Fitting a nanobody to a LysR-type helix-turn-helix protein

This site posed a problem of mixed chemistry: its largely helical surface placed greasy side chains among acidic and basic ones, so a binder had to cover nonpolar patches without stranding the neighboring charges. The target was an HTH LysR-type domain-containing protein from a Clostridiales bacterium. All structures and outcomes here were computed rather than measured, and real binding may differ.

Target sequence: MYTKVRVTLRNDDCEHEGHGFGRGIELLLAGVERHGSLNRAAKEMGMAYSKAWRIIKQAEEEFHIELLSRDGPHGSTLTEEGRVLFGRYVEMLHAAEQGALAVFDKYYKDIR

Starting nanobody: QVQLVESGGGLVQAGGSLRLSCAASGSISSLHRMGWYRQAPGKQREVVATSVLNLFTKYADSVKGRFTISRDNDKNTVDLQMNNLKPEDTADYYCRAEEVRTTDTSYIYWGQGTQVTVSS

Co-folded model of the target and the binder:
């Protein structure tokens, strides 16, 4: 038995439409870091490129930043702002997981 | 299924060093988040160090500057170099890894733990 947590960052002044920064964007940005390409990151996730593009652009609009820079015909890289937001997201995720582990260990001490 | 095996724990005097290693084995598709946790008797399990590729590395404040996490992708290992050890570092140390298979499917693995005891 184990516990798993999801976290989503939202911008307060995004009234209605974004999905924020969550699991999908986390994995897409990690894939871009591995491959230098949003298309390859999307393929790795079993996601259409057009969907991956839309997810990235919606988050960029919600947070008023660029997450990816175009690298000419060779693909994409994370921007410095993208790396910072990714790091904050992961830090938030770890904090939430620590809270969940405290309660999990209270009731389910034997993780084996 | 992925299996995590820790090694490198033991008894060491304060001020000493140990290197913990975690080897991931089995059918491996994509290891995403990897890290080290610890639990001392009577305390919560706490994060010690975590890493995601070259994008993120974070240490607990209590170990910052003394501990270093590193990954070897060729060997599917994650190591924790622990320097200037203190008695308060005494704990069971656990490796944790997240395997991502799809956007909606990931698995969390915990190792069995390795005991570190730091004597004064």
């Amino acid at each position: 038995m184990y516990t798993k947590v999801r976290v989503t960052l939202r911008n307060d002044d995004c009234e209605h439409e974004g999905h924020g920064f969550g699991r999908g964007i986390e994995l897409l940005l990690a894939g871009v870091e591995r491959h230098g390409s949003l298309n390859r990151a999307a393929k790795e996730m079993g996601m259409a490129y057009s969907k991956a593009w839309r997810i990235i652009k919606q988050a960029e609009e919600e947070f008023h930043i660029e997450l990816l820079s175009r690298d000419g015909p060779h693909g994409s890289t994370l921007t410095e702002e993208g790396r910072v937001l990714f790091g904050r997201y992961v830090e938030m995720l770890h904090a939430a997981e620590q809270g969940a582990l405290a309660v999990f260990d209270k009731y389910y001490k034997d993780i084996r | 299924q992925v299996q995590l095996v820790e090694s490198g724990g033991g008894l060491v005097q304060a001020g000493g060093s140990l290197r913990l290693s975690c080897a991931a084995s089995g059918s491996i598709s994509s290891l995403h988040r990897m890290g080290w946790y610890r639990q001392a008797p009577g305390k919560q399990r706490e994060v010690v160090a975590t890493s995601v590729l070259n994008l993120f590395t974070k240490y607990a404040d209590s170990v910052k500057g003394r501990f270093t996490i590193s990954r070897d992708n060729d060997k599917n290992t994650v190591d924790l170099q622990m320097n200037n050890l203190k008695p308060e570092d005494t704990a069971d140390y656990y490796c944790r890894a997240e395997e991502v298979r799809t956007t909606d499917t990931s698995y969390i693995y915990w190792g069995q733990g390795t005991q570190v005891t730091v004597s004064s």

Numbering ran sequentially along each chain, without an antibody scheme. Each candidate carried two substitutions and was compared with the incumbent, the best design so far. Substituted residues belonged to the nanobody, and the partners they touched belonged to the target.

1. R33V and S106N altered CDR1 and CDR3. Arg33 had formed a salt bridge with Glu97 and touched Leu93, while Ser106 had hydrogen-bonded to Arg23 and, through its backbone, Lys4. The candidate was predicted to bind much more weakly. Val33 found no lasting partner and Asn106 only grazed Lys4, so losing both sets of polar contacts may have been responsible.

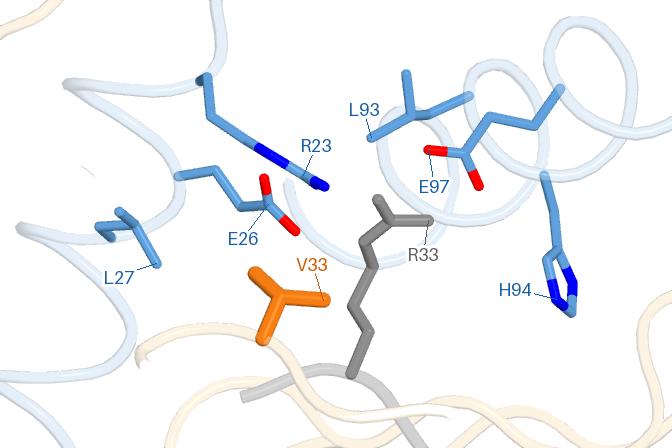
R33V near the target's Leu93 and Glu97, with the old side chain gray, the new one orange and target residues blue. Each close-up shows one of several predicted models, with close polar atoms joined by dashes; some don't hold up in repeat predictions, and the text doesn't count them.

2. R33Y came with L55I in CDR2, where Leu55 had rested against Glu33, Leu78, Arg83 and Phe86. Predicted binding was weaker. Tyr33 hydrogen-bonded to Glu26 and touched Val90 and Leu93, while Ile55 traded Arg83 for Ala30. These gains apparently did not repay the losses, which included the nanobody's Ser106 bond to Arg23.

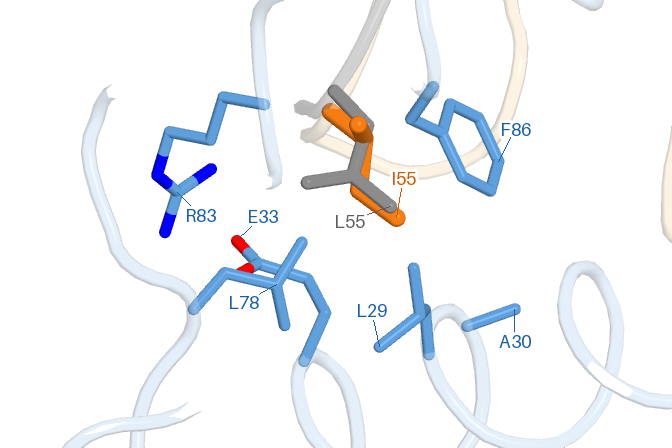
L55I beside the target's Ala30, Glu33, Leu78 and Phe86.

3. R33N and R96H, the latter in CDR3, removed both arginines that paired with Glu97. Predicted binding was about unchanged. Neither replacement held the target firmly, but the nanobody shifted, giving up framework contacts while its Thr103 reached Arg23 and its Asp104 backbone bonded to Lys4. That rearrangement may have compensated.

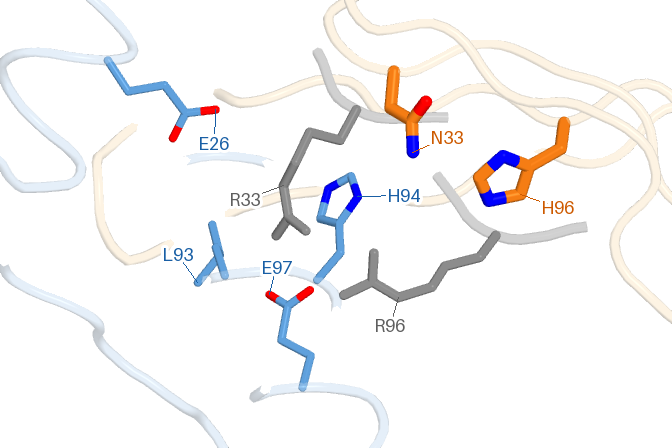
R33N and R96H near the target's His94 and Glu97.

4. R33K kept the charge facing Glu97, and L53M replaced a CDR2 leucine that lay against Ala30, Glu33 and Arg34. This pair was predicted to bind more weakly. Lys33 preserved the salt bridge but lost Leu93, and Met53 touched only Arg34. Keeping the charge was evidently not enough in this combination.

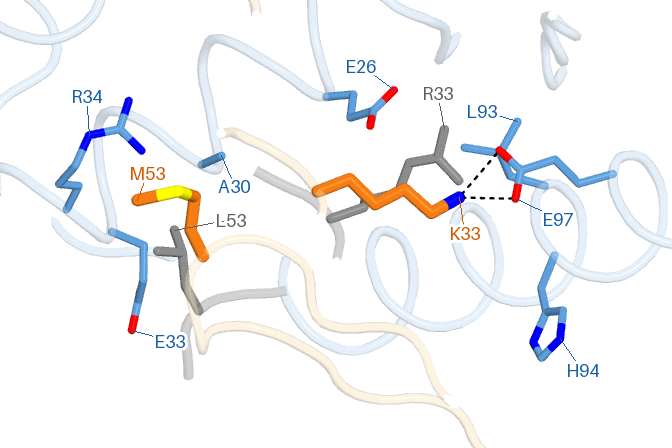
R33K and L53M with the target's Ala30, Arg34, Leu93 and Glu97.

5. F56H changed a CDR2 ring lying over Gly87, Val90, Glu91 and His94, and D104A removed a CDR3 acid that grazed Arg6. No real change in binding was predicted. His56 covered much the same patch, exchanging His94 for Phe86, which suggested that another flat ring could serve. Ala104 stayed peripheral.

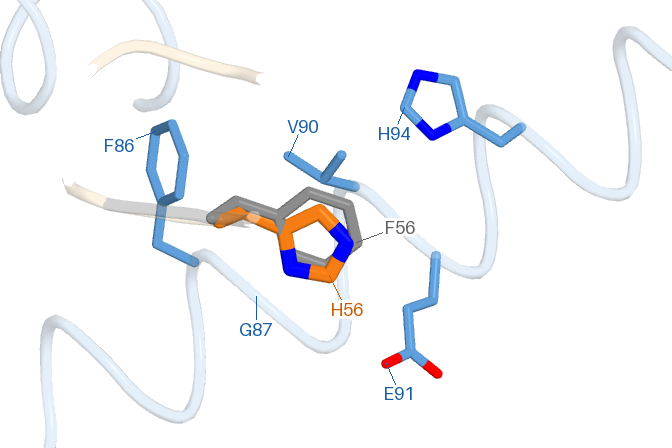
F56H over the target's Phe86, Gly87, Val90 and Glu91.

6. L55F enlarged the residue beside Leu78 and Phe86, while E98Q neutralized a CDR3 glutamate that paired with Arg23 but also sat near Glu26. The prediction was for much weaker binding. No reliable bound arrangement emerged, leaving no new contacts to interpret. The lost salt bridge was a plausible cause, though not an isolated one.

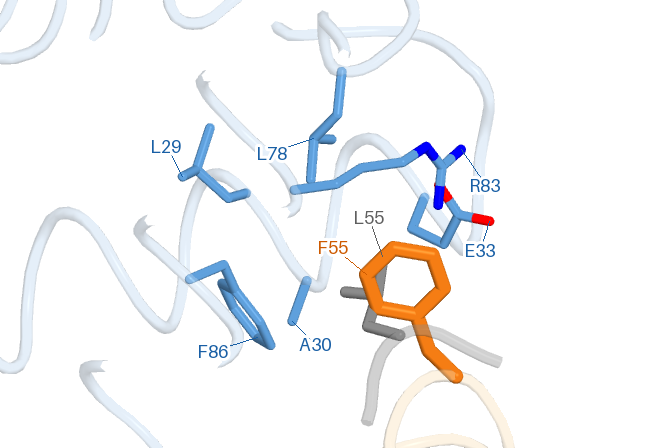
L55F with the target's Glu33, Leu78, Arg83 and Phe86.

7. S106K and I108T replaced the CDR3 residues that held Lys4, Arg23 and Tyr2. The candidate was expected to bind more weakly. Neither new residue kept a steady contact, and the nanobody shifted, its Asp104 now pairing with Lys4. Lysine probably suited those basic neighbors poorly, and threonine offered Tyr2 less nonpolar surface.

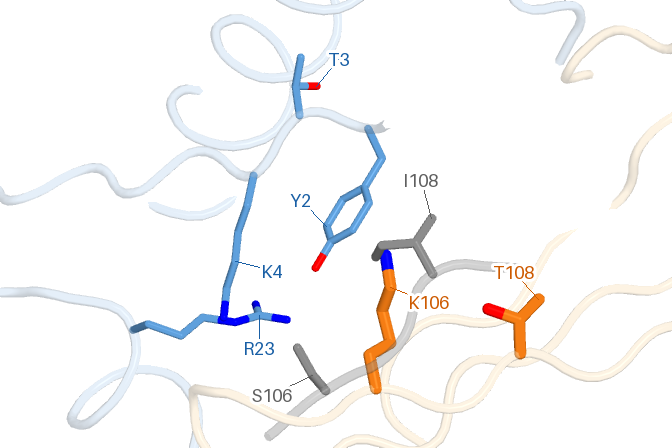
S106K and I108T near the target's Tyr2, Lys4 and Arg23.

8. L53V shortened the side chain against Ala30, Glu33 and Arg34, and D104T changed the acid at the edge near Arg6. Predicted binding stayed level. Val53 let go of Arg34 and Thr104 barely met Arg6, suggesting that neither contact mattered much.

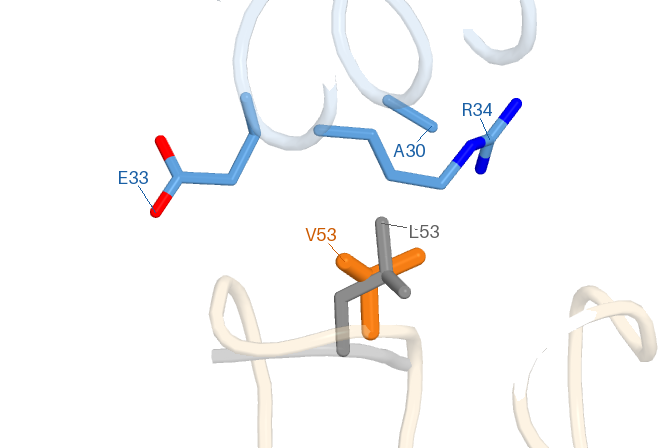
L53V beside the target's Ala30, Glu33 and Arg34.

9. L53I reshaped the same leucine, and Y107A removed a CDR3 ring with no steady partner. The pair was predicted to bind about as tightly as the incumbent. Ile53 kept all of leucine's partners and Ala107 remained out of contact, consistent with a conservative exchange.

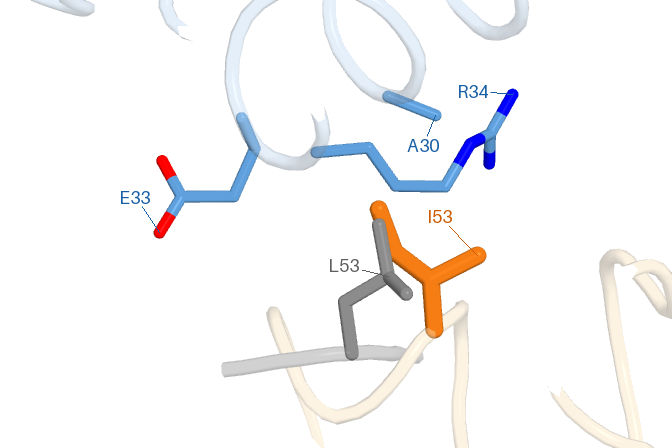
L53I against the target's Ala30, Glu33 and Arg34.

10. E98S and S106M replaced both side chains that made polar bonds to Arg23. Much weaker binding was predicted, and the nanobody could not be placed with confidence. This echoed candidate 6 and pointed toward a need for Glu98, although losing Ser106 could also have contributed.

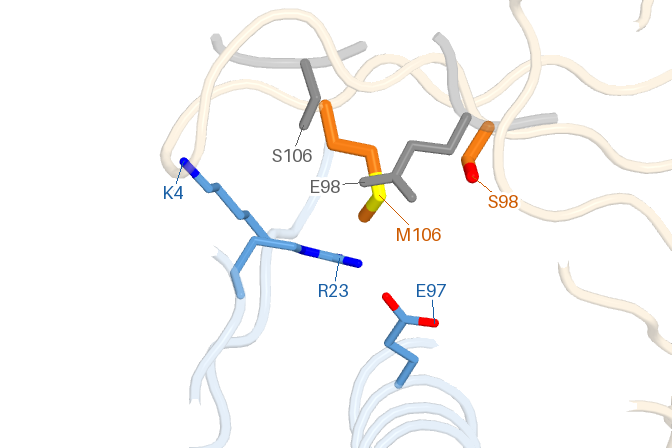
E98S and S106M near the target's Lys4, Arg23 and Glu97.

11. S30H changed a CDR1 serine with no steady contact, and F56R replaced the ring over Gly87, Val90, Glu91 and His94. The result was predicted to bind more weakly. His30 reached Arg34 and Glu44, and Arg56 paired with Glu91 but left His94. An exposed salt bridge may have been poor payment for a flat ring's packing.

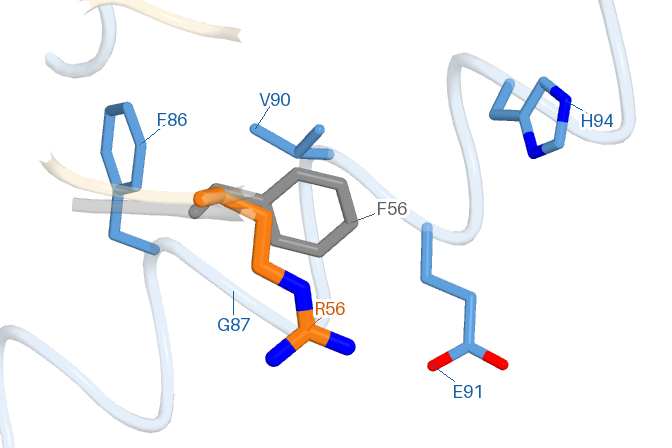
F56R with the target's Gly87, Val90, Glu91 and His94.

12. S30N altered that free serine, while L53F put a ring where leucine had met Ala30, Glu33 and Arg34. Predicted affinity hardly moved. Asn30 only brushed Arg34 and Glu44, and Phe53 kept Ala30 and Arg34, so extra bulk seemed to buy nothing.

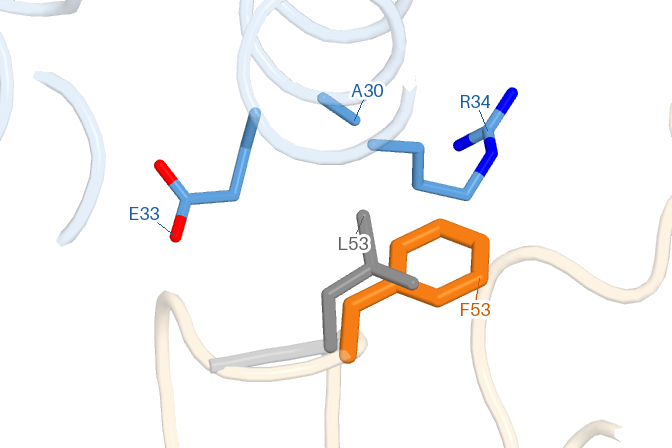
L53F beside the target's Ala30 and Arg34.

13. F56Y added a hydroxyl to the ring over Gly87 and Val90, and Y107G removed the noncontacting tyrosine. Binding was predicted to weaken. Tyr56 kept the same partners, but the nanobody's Ser106 lost its bond to Arg23, and its Lys58 no longer packed against Glu91. Since alanine had been tolerated at 107, glycine may have loosened CDR3, though the hydroxyl could not be excluded.

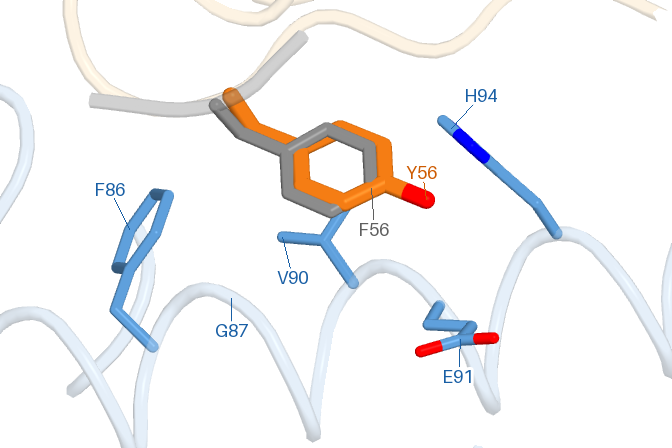
F56Y over the target's Gly87, Val90, Glu91 and His94.

14. H32I replaced a CDR1 histidine that hydrogen-bonded to Glu26 and touched Leu27, while R96N removed a salt bridge to Glu97. This candidate was predicted to bind far more weakly. Ile32 kept only Leu27, Asn96 had no steady partner, and the nanobody's Glu98 now sat near the target's Glu97. Poorly compensated acids were a likely cost.

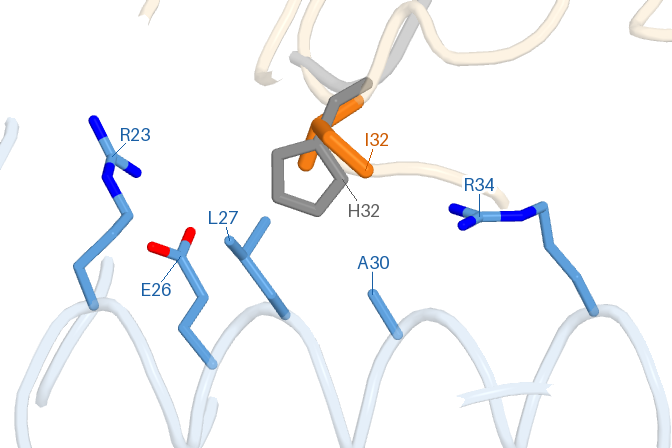
H32I near the target's Glu26 and Leu27.

15. V52I enlarged a CDR2 valine touching Phe86, and L53G removed the side chain against Ala30, Glu33 and Arg34. The pair was predicted to bind much more tightly and became the incumbent. Ile52 touched both Phe86 and Glu26, while Gly53 barely met Glu33. The nanobody's framework Tyr37 gained a hydrogen bond to Glu97, and its Arg33 left that acid and bonded to the Val5 backbone. Glycine may have let the loop settle around the larger isoleucine, but neither substitution was tested alone.

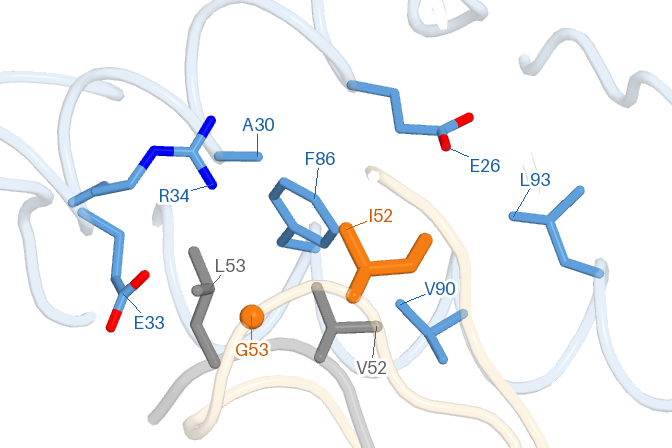
V52I and L53G with the target's Glu26, Glu33 and Phe86.

16. On this new incumbent, H32Y replaced the histidine at Glu26 and Leu27, and T103I changed a CDR3 threonine touching Met45. Weaker binding was predicted. Tyr32 kept the hydrogen bond and added Ala30, Ile103 added Gly24, and the nanobody's Arg33 swung back to Glu97. The contacts did not explain the decline.

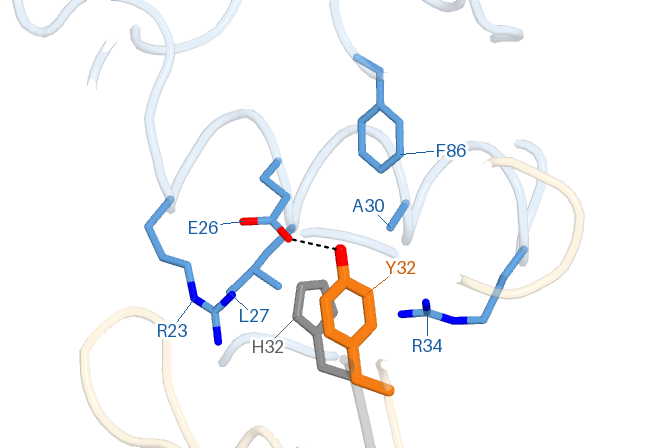
H32Y beside the target's Glu26, Leu27 and Ala30.

17. L55W and Y59A, both in CDR2, were also made on candidate 15, where Leu55 packed only against Glu33 and Tyr59 grazed His94. The candidate was predicted to bind more tightly and took over as incumbent. Trp55 spread across Ala30, Glu33, Leu78 and Phe86, Ala59 made no steady contact, and the nanobody's Arg33 returned to Glu97. The broad indole probably covered a patch that leucine had vacated, although Y59A may have helped. Phenylalanine had fared badly here, but alongside E98Q and before the loop had changed.

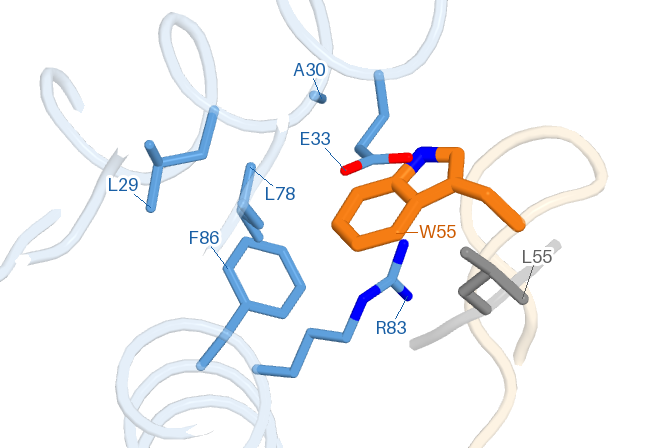
L55W against the target's Ala30, Glu33, Leu78 and Phe86.

Candidate 17 was the best design overall. It carried V52I, L53G, L55W and Y59A, and was predicted to bind much more tightly than the starting nanobody, with a confidently modelled interface.

Final nanobody: QVQLVESGGGLVQAGGSLRLSCAASGSISSLHRMGWYRQAPGKQREVVATSIGNWFTKAADSVKGRFTISRDNDKNTVDLQMNNLKPEDTADYYCRAEEVRTTDTSYIYWGQGTQVTVSS

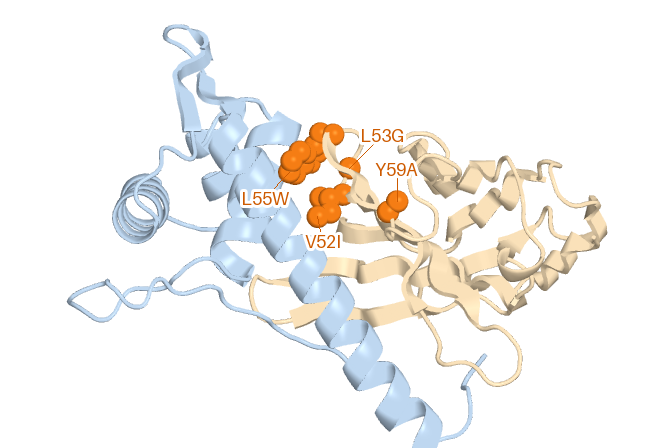
The final complex, with the target pale blue, the nanobody pale orange and the side chains that differ from the start as orange spheres.

Against this target, the predictions favored nonpolar coverage from CDR2: isoleucine at 52 against Phe86 together with glycine at 53, tryptophan at 55 by Leu78 and Phe86, and a flat ring such as phenylalanine or histidine at 56 over Gly87 and Val90. Around this patch, they favored keeping the nanobody's His32 at Glu26, Glu98 at Arg23, Ser106 at Lys4 and Ile108 at Tyr2. Its Arg33 and Arg96 suited Glu97, although a shifted arrangement managed without both. Its unvaried Tyr37, Arg45 and Trp110 covered Leu101, and Lys58 paired with Glu91.

Nanobody position 104 tolerated change, and 107 accepted alanine. The predictions argued against removing the acid at 98, replacing Ser106, placing arginine at 56 or glycine at 107, and adding bulk merely to gain contacts. Because substitutions always came in pairs, each of these preferences remained an inference.